# Mutating an antibody Fv against a DUF4164 family protein

A helical surface crowded with charged side chains poses an awkward problem: a binder must cover the scattered nonpolar groups without stranding a charge away from water or pressing it against one of the same sign. The target here, a DUF4164 family protein from Pseudomonadota, offered such a surface to an antibody Fv.

Target sequence: MADGNDAQRELNEITGALDVLFTLRVEFATWLEEAQSEERKEELDNVFRHVAAMEEEFQRRREAIAKQLAGG

Starting design: VH: QVQLVQSGAEVKKPGSSVKVSCKASGGDPNRPLVSWVRQAPGQGLEWMGGIIYPRGKTNYAQKFQGRVTITADESTSTAYMELSSLRSEDTAVYYCARVDNDQRGGLAIWGQGTMVTVSS VL: DIQMTQSPSTLSASVGDRVTITCRASRDIGKELAWYQQKPGKAPKLLIYLADSLGSGVPSRFSGSGSGTEFTLTISSLQPDDFATYYCQQYLIFLSFTFGGGTKVEIK

A model of the two together, with the target as the first chain:
């Protein structure tokens, strides 16, 4: 099992990654709104969903680490 | 703990405009997403639009496009929603709501609501 | 726009009942789905995010499930405090959220 120092470092790194993914979702939403064709919209929507899925995985890992740190 | 405090209830005449404020307290350090949601008496929740700090990027539900303007003043941590050309159907409680940084996407923090009554 | 359809619109139940509410998205939203509880005269309260994660301070009798286009909110043993209206909401597309029509849970 990871000690508290390692888990806290991972938590910080995951939080930083989530900030990046949030920014990408904002940018993709902007691009989706401005898309000129249905084909372009579908491509951007697909990418948007993959970014959201990555965010979900990181959020779940963050929750698991947070529980580990609280449970101790 | 972020709290959202909205401006008080308003009574408006048809054809006028209303501007509701939503002040955040307790700090909000990262890219907050603020949404405006309304609820007519006896009806469900209806998303009107939103704004993302600090970029000031906005988008509005099609139903309100052209009548709603959402703005923000980062220096006072206050968002605003202005609805123009009011009709009696706009009588509703107007809420501001925002994402918690930890629960991104879910609207975890809601203002108390502002009743706007549109009558002749 | 992503349309969200809730069912039932009204549900009658007794204290202690297991209650299930369904939400359907018009297209695949992954797990980007939230559930809210609202009591008369009050702002909505976030119950569930990411389809199945409990919001802060939410009792464990609430649970969510689903992904893609079909989602459920379950109350394992209904309490008096749980008589309220429940809404689902997709947040896959930032700045383009949509709510379901709501499900009113009433005393039987």
């Amino acid at each position: 099992m990871a000690d508290g120092n390692d888990a806290q470092r991972e938590l910080n790194e995951i939080t930083g990654a989530l900030d990046v993914l949030f920014t990408l979702r904002v940018e993709f939403a902007t691009w989706l709104e401005e898309a000129q064709s249905e084909e372009r919209k579908e491509e951007l929507d697909n990418v948007f969903r993959h970014v959201a899925a990555m965010e979900e995985e990181f959020q779940r890992r963050r929750e698991a680490i947070a529980k580990q740190l609280a449970g101790g | 703990q972020v709290q959202l405090v909205q401006s008080g209830a308003e009574v408006k005449k048809p054809g006028s405009s209303v501007k509701v404020s939503c002040k955040a307290s307790g700090g909000d350090p990262n890219r907050p997403l603020v949404s405006w949601v309304r609820q007519a008496p006896g009806q469900g929740l209806e998303w009107m639009g939103g704004i993302i700090y600090p970029r000031g990027k906005t988008n509005y539900a099609q139903k309100f496009q052209g009548r709603v303007t959402i703005t923000a003043d980062e220096s006072t941590s206050t968002a605003y929603m202005e609805l123009s050309s009011l009709r009696s159907e706009d009588t509703a409680v107007y809420y501001c709501a925002r994402v918690d940084n930890d629960q991104r996407g879910g609207l975890a923090i809601w203002g108390q609501g502002t009743m706007v009554t549109v009558s002749s | 726009d992503i349309q969200m359809t809730q069912s039932p619109s009204t549900l009658s139940a007794s204290v202690g009942d297991r209650v299930t509410i369904t939400c359907r998205a018009s297209r695949d939203i992954g797990k980007e789905l939230a559930w809210y509880q609202q009591k008369p005269g009050k702002a909505p309260k976030l119950l569930i995010y990411l389809a199945d994660s409990l919001g802060s301070g939410v009792p464990s009798r609430f649970s969510g499930s689903g992904s893609g286009t079909e989602f459920t909110l379950t109350i394992s043993s209904l309490q008096p405090d749980d008589f309220a209206t429940y809404y689902c909401q997709q947040y896959l597309i930032f700045l383009s959220f949509t709510f379901g029509g709501g499900t009113k849970v009433e005393i039987k």

Binder residues are marked HC (heavy chain) or LC (light chain) and numbered sequentially along each chain; unmarked residues belong to the target. All structures were predicted, and every verdict on binding was computed from their interfaces rather than measured. Each variant was made from, and compared with, the best design so far, called the working design.

## HC Arg31→Leu and HC Arg104→Tyr

Replacing these arginines in CDR-H1 and CDR-H3 left predicted binding about the same. HC Arg31 had rested against Phe22 and hydrogen-bonded to Thr23, whereas the leucine found no lasting partner. HC Arg104 had touched Leu18 and paired with Asp19, but lay near the positive Arg62. The tyrosine settled against Phe22 instead, so aromatic packing and reduced repulsion may have offset the losses.

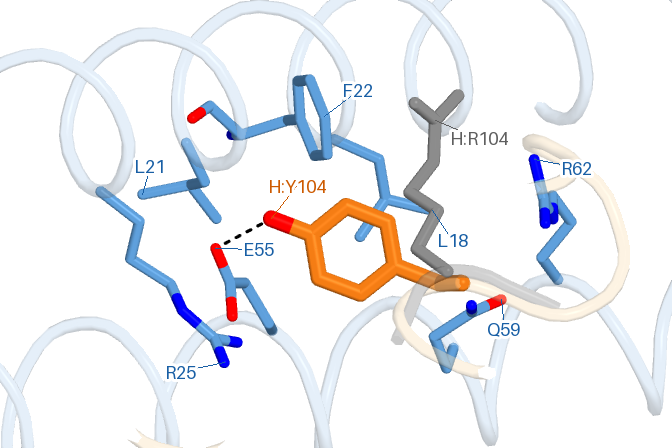
HC Arg104→Tyr near Leu18, Phe22 and Arg62, with the old side chain gray, the new one orange and target residues blue. These views use one predicted model apiece and draw its polar contacts as dashes; the description keeps to bonds found in a majority of the models.

## LC Leu92→Pro and LC Ile93→Met

This CDR-L3 variant was predicted to bind worse. LC Leu92 had made a backbone hydrogen bond to Arg25 and lain against Phe48 and Arg49, while LC Ile93 touched Leu32 and Phe48. The variant could not be placed reliably on the target. Proline restricts the backbone and may have distorted the loop, though the methionine could also have contributed.

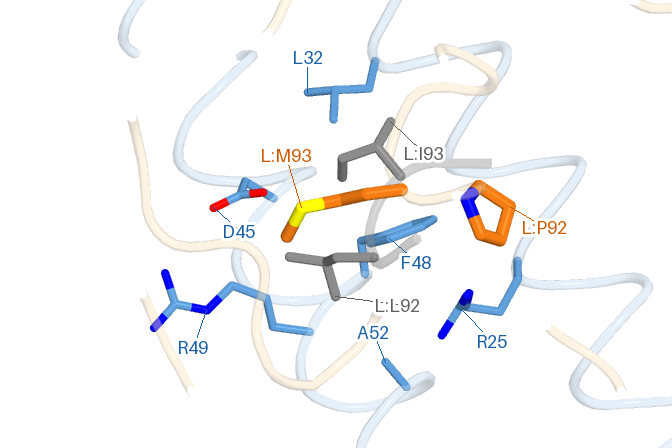
LC Leu92→Pro and LC Ile93→Met beside Arg25, Leu32, Phe48 and Arg49.

## LC Asp52→Asn

Predicted binding hardly moved with this CDR-L2 mutation. The neutral amide gave up the aspartate's salt bridge to Arg60, while elsewhere LC Lys31 paired with Glu56 and LC Asp28 met Arg49. The lost bridge seemed dispensable, as ion pairs exposed to water often are.

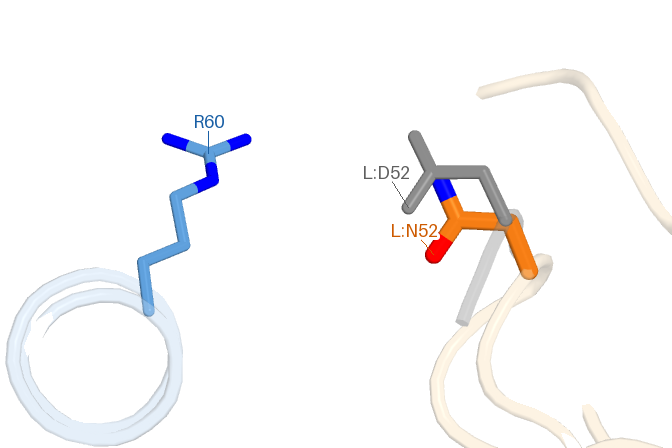
LC Asp52→Asn and the target's Arg60.

## HC Lys57→Arg and LC Tyr49→Lys

Together, these CDR-H2 and framework mutations were predicted to weaken binding. HC Lys57 had lain on Thr30 and paired with Glu34, and LC Tyr49 had hydrogen-bonded to Glu63. A lysine might in principle pair with that glutamate, but no dependable model of the complex emerged, leaving the cause unresolved.

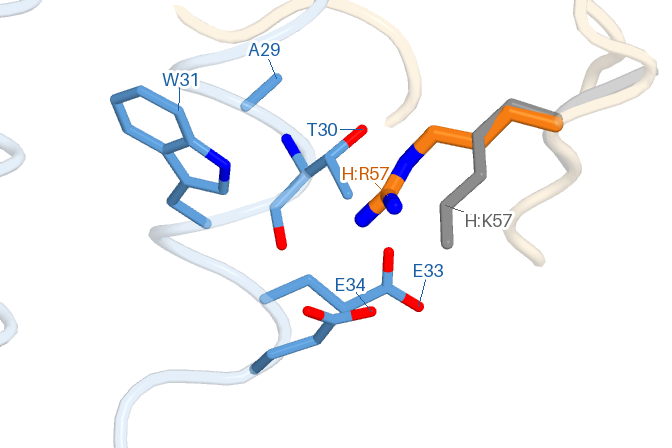
HC Lys57→Arg near Thr30 and Glu34, with the variant laid onto the earlier design's pose.

## LC Tyr49→Gln and LC Leu92→Phe

The prediction for this pair was essentially unchanged. The shorter glutamine lost the bond to Glu63. In CDR-L3, LC Phe92 kept the leucine's contacts with Arg25, Phe48 and Arg49 and also reached Ala52. That patch apparently had room for a ring, although a small gain there could have masked a small loss at Glu63.

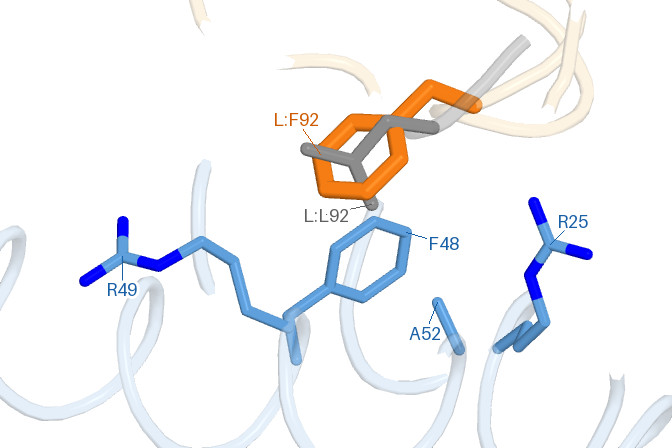
LC Leu92→Phe among Arg25, Phe48, Arg49 and Ala52.

## LC Arg27→Asn and LC Asp52→Val

Removing these charges from CDR-L1 and CDR-L2 made little difference to predicted binding. The salt bridges from LC Arg27 to Asp45 and from LC Asp52 to Arg60 disappeared, and neither replacement engaged the target steadily. LC Asp28 gained a backbone hydrogen bond with Arg49. Neither bridge looked essential.

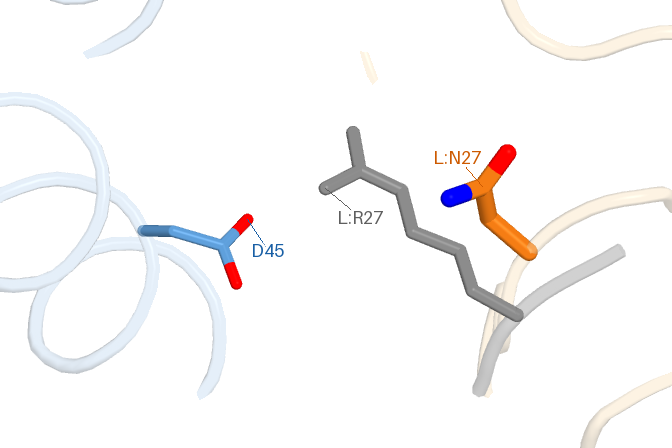
LC Arg27→Asn and the target's Asp45.

## LC Phe94→Tyr

With a hydroxyl added to this CDR-L3 ring, the variant was predicted to bind about as well as the working design. The phenylalanine had nestled against Phe22, Arg25 and Val26. Tyrosine stayed on Phe22 and Arg25 and hydrogen-bonded to the latter, but lost Val26, perhaps an even trade of packing for polar contact.

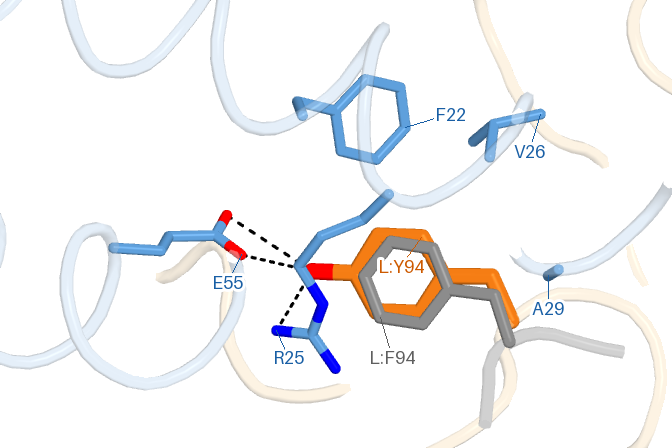
LC Phe94→Tyr beside Phe22, Arg25, Val26 and Glu55.

## LC Leu50→Glu

Worse binding was predicted for this single CDR-L2 mutation. The leucine had lain against Glu56 and Gln59, and with glutamate there the binder's position became uncertain. Replacing a nonpolar contact with a carboxylate next to Glu56 plausibly cost packing and added repulsion.

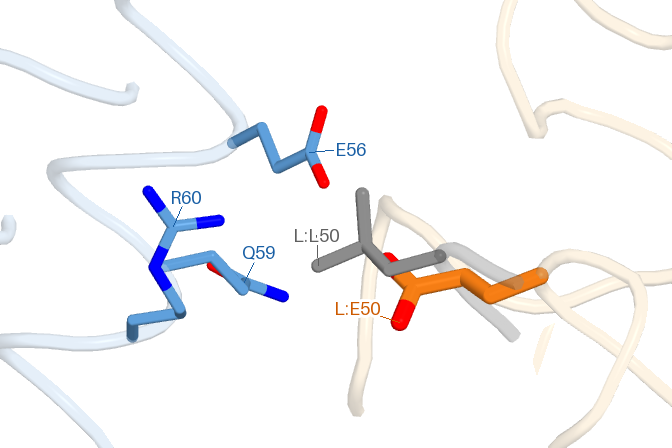
LC Leu50→Glu near Glu56, Gln59 and Arg60.

## HC Asp102→Phe and LC Asp52→Ile

This variant was predicted to bind worse. HC Asp102, in CDR-H3, had formed a backbone hydrogen bond with Arg62, and LC Asp52 had paired with Arg60; no trustworthy arrangement was found for their replacements. Since LC position 52 had tolerated asparagine and valine, the bulky ring near Arg62 was the likelier cause, though it was not tested alone.

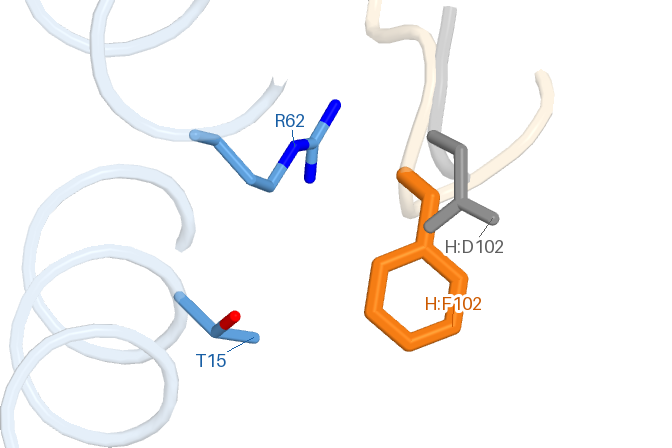
HC Asp102→Phe with Thr15 and Arg62.

## HC Arg104→Thr and LC Glu32→Lys

Predicted binding stayed level with these CDR-H3 and CDR-L1 mutations. The threonine abandoned Leu18 and Asp19 and only grazed Gln59. LC Glu32 had paired with Arg25 while sitting near the negative Glu56. Lysine reversed the dilemma, pairing with Glu55 and hydrogen-bonding to Gln59 while crowding the positive Arg25. Either charge seemed to meet both attraction and repulsion here.

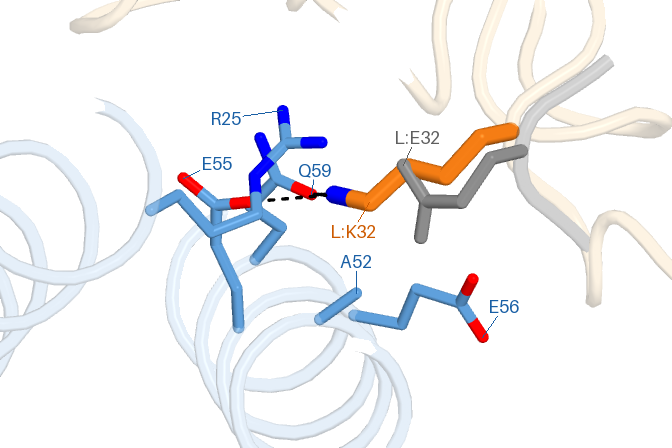
LC Glu32→Lys among Arg25, Glu55, Glu56 and Gln59.

## LC Lys31→Glu and LC Glu32→Ser

This CDR-L1 variant was predicted to bind better and became the working design. LC Lys31 had touched Glu56 but lain near the like-charged Arg60. Glutamate turned that into a salt bridge and made a backbone hydrogen bond with Glu56, despite approaching its negative charge. LC Ser32 exchanged the old salt bridge to Arg25 for hydrogen bonds to both Arg25 and Glu56.

A small neutral hydroxyl can donate and accept hydrogen bonds, which probably suited a spot between opposite charges. The contributions of the two mutations were not separated.

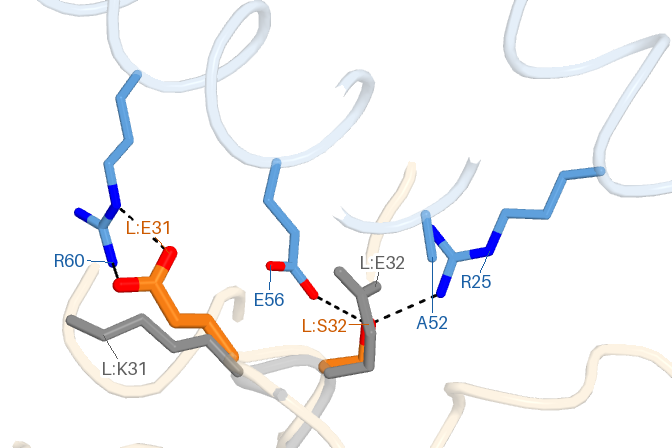
LC Lys31→Glu and LC Glu32→Ser beside Arg25, Glu56 and Arg60.

## LC Phe94→Tyr on the new working design

This time the tyrosine improved predicted binding, and it was carried forward. It retained the phenylalanine's packing on Phe22, Arg25 and Val26, added contact with Glu55, and hydrogen-bonded to both Arg25 and Glu55. The same mutation had been neutral before CDR-L1 changed. Possibly, removing LC Glu32 from beside Arg25 let the hydroxyl join this polar network without pulling the ring off Val26.

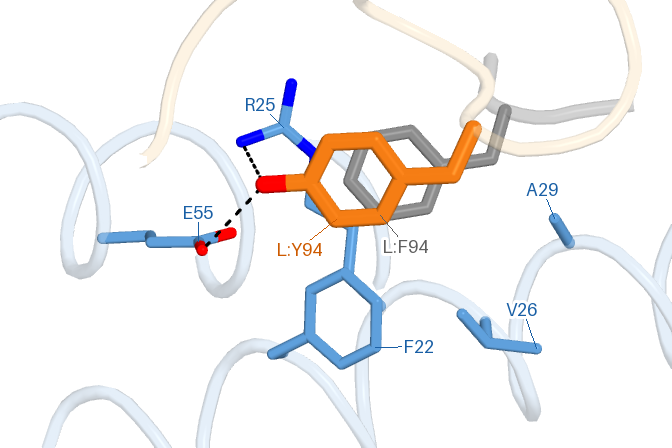
LC Phe94→Tyr with Phe22, Arg25, Val26 and Glu55.

## LC Tyr49→Ile and LC Tyr94→Arg

Swapping out both tyrosines gave a variant predicted to bind worse. LC Ile49 lost the packing and hydrogen bond with Glu63. LC Arg94 still touched Phe22 and Arg25 and formed a salt bridge with Glu55, but left Val26 and brought positive charge close to Arg25. The new ion pair apparently could not cover the combined cost.

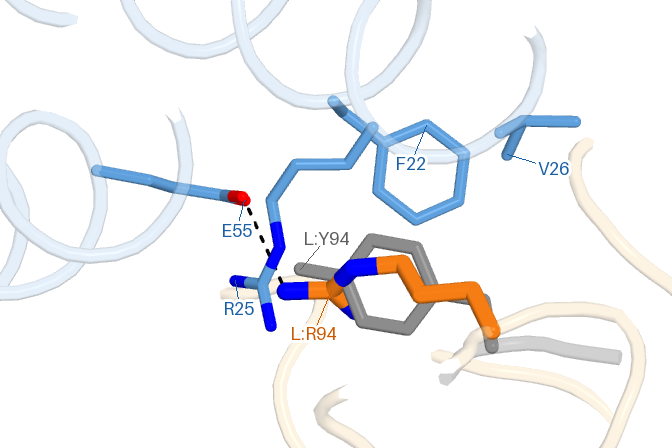
LC Tyr94→Arg among Phe22, Arg25, Val26 and Glu55.

## LC Tyr91→Leu and LC Tyr94→Lys

Predicted binding fell sharply with this CDR-L3 pair. LC Tyr91 had made a backbone hydrogen bond to Arg25, and LC Tyr94 had linked Arg25 and Glu55 while covering Phe22 and Val26. The variant could not be positioned with confidence. Losing both rings and adding a cation near Arg25 may have undermined this part of the interface.

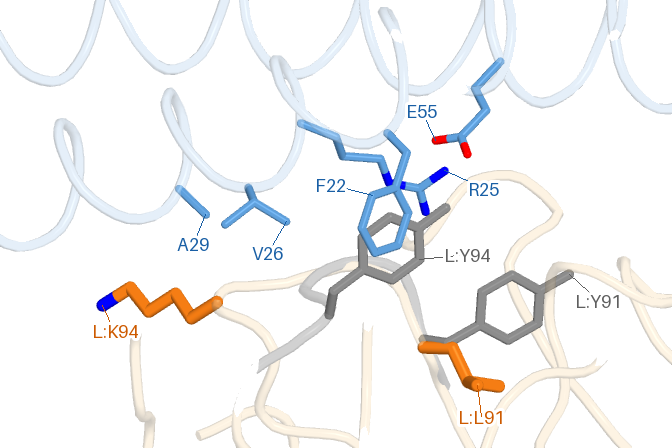
LC Tyr91→Leu and LC Tyr94→Lys near Phe22, Arg25 and Glu55, with the variant laid onto the earlier design's pose.

## HC Arg104→Pro and LC Ser32→Leu

This variant was predicted to bind far worse. The proline touched Gln59 in place of Leu18 and Asp19, and the leucine leaned on Glu56 without the serine's hydrogen bonds to Arg25 and Glu56. Earlier variants had tolerated losing HC Arg104, so likelier causes were a nonpolar group among charges, a proline constraining CDR-H3, or both.

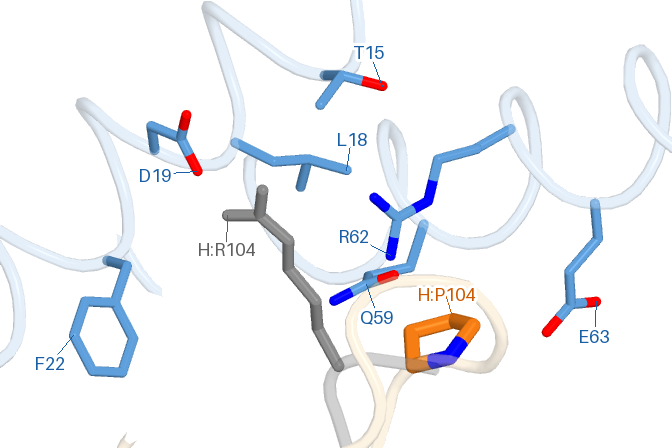
HC Arg104→Pro near Leu18, Asp19, Gln59 and Arg62.

## LC Tyr94→Trp

On its own, this mutation made predicted binding much worse. Tryptophan remained against Phe22 and Arg25 but lost Val26, Glu55 and the tyrosine's hydrogen bonds. Aromatic character was evidently not enough: the indole lacks the hydroxyl and was probably too broad for the space.

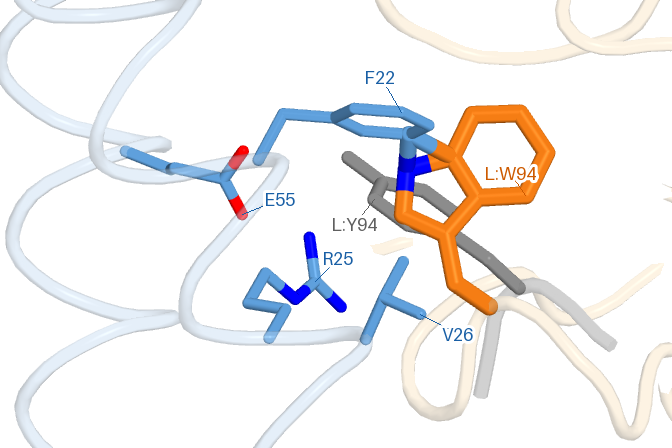
LC Tyr94→Trp beside Phe22, Arg25, Val26 and Glu55.

## HC Lys57→Arg and LC Gly30→Leu

Far better binding was predicted for this CDR-H2 and CDR-L1 pair, and both mutations were kept. HC Lys57 had by now only brushed Thr30; the arginine packed against it, hydrogen-bonded to it and formed a salt bridge with Glu27. LC Gly30 had scarcely reached Glu56, whereas leucine covered Ala52, Ala53 and Glu56. Small alanines leave a shallow nonpolar surface on a helix, which a leucine could plausibly fill.

Neither mutation was tested alone. The earlier setback with HC Arg57 may have reflected its partner, LC Lys49, or the different background.

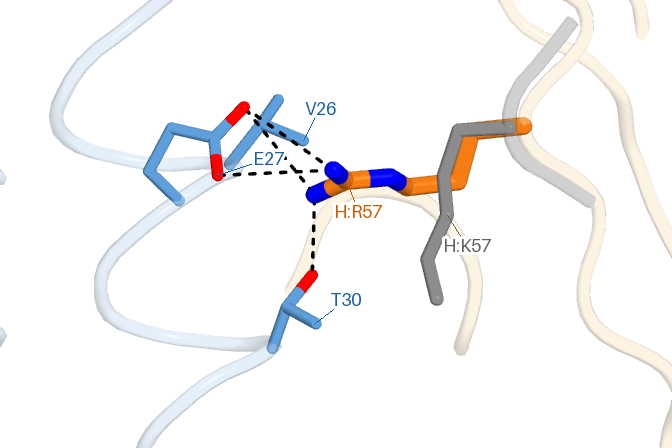
HC Lys57→Arg with Val26, Glu27 and Thr30.

## The final design and the target's preferences

That last variant was the best overall, with a confidently modelled interface and far better predicted binding than the start. It carried HC Lys57→Arg together with LC Gly30→Leu, LC Lys31→Glu, LC Glu32→Ser and LC Phe94→Tyr.

Final design: VH: QVQLVQSGAEVKKPGSSVKVSCKASGGDPNRPLVSWVRQAPGQGLEWMGGIIYPRGRTNYAQKFQGRVTITADESTSTAYMELSSLRSEDTAVYYCARVDNDQRGGLAIWGQGTMVTVSS VL: DIQMTQSPSTLSASVGDRVTITCRASRDILESLAWYQQKPGKAPKLLIYLADSLGSGVPSRFSGSGSGTEFTLTISSLQPDDFATYYCQQYLIYLSFTFGGGTKVEIK

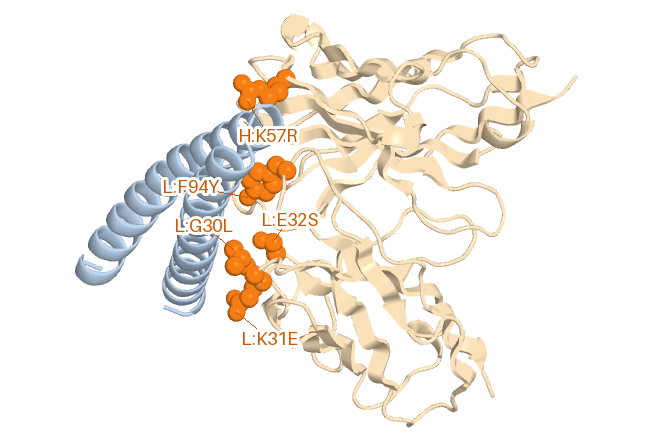
The final complex, with the target pale blue, the binder pale orange and the side chains that differ from the start as orange spheres.

The predictions favored neutral hydroxyl groups where the target's opposite charges met: serine at LC 32 between Arg25 and Glu56 and, in that setting, tyrosine at LC 94, joining Arg25 to Glu55 while covering Phe22 and Val26. Around these they favored nonpolar side chains at LC 30 over Ala52 and Ala53, LC 50 against Glu56 and Gln59, and LC 92 and 93 on Phe48. Charges fitted at LC Glu31 facing Arg60, HC Arg57 facing Glu27 and HC Asp102 facing Arg62, although those preferences came from paired mutations. The salt bridges of LC Arg27, LC Asp52 and HC Arg104 appeared to matter less.

The clearest mutations to avoid were glutamate at LC 50 and tryptophan at LC 94. With less certainty, the predictions also disfavored positive charge at LC 94, leucine at LC 32, a bulky ring at HC 102 and proline at LC 92 or HC 104.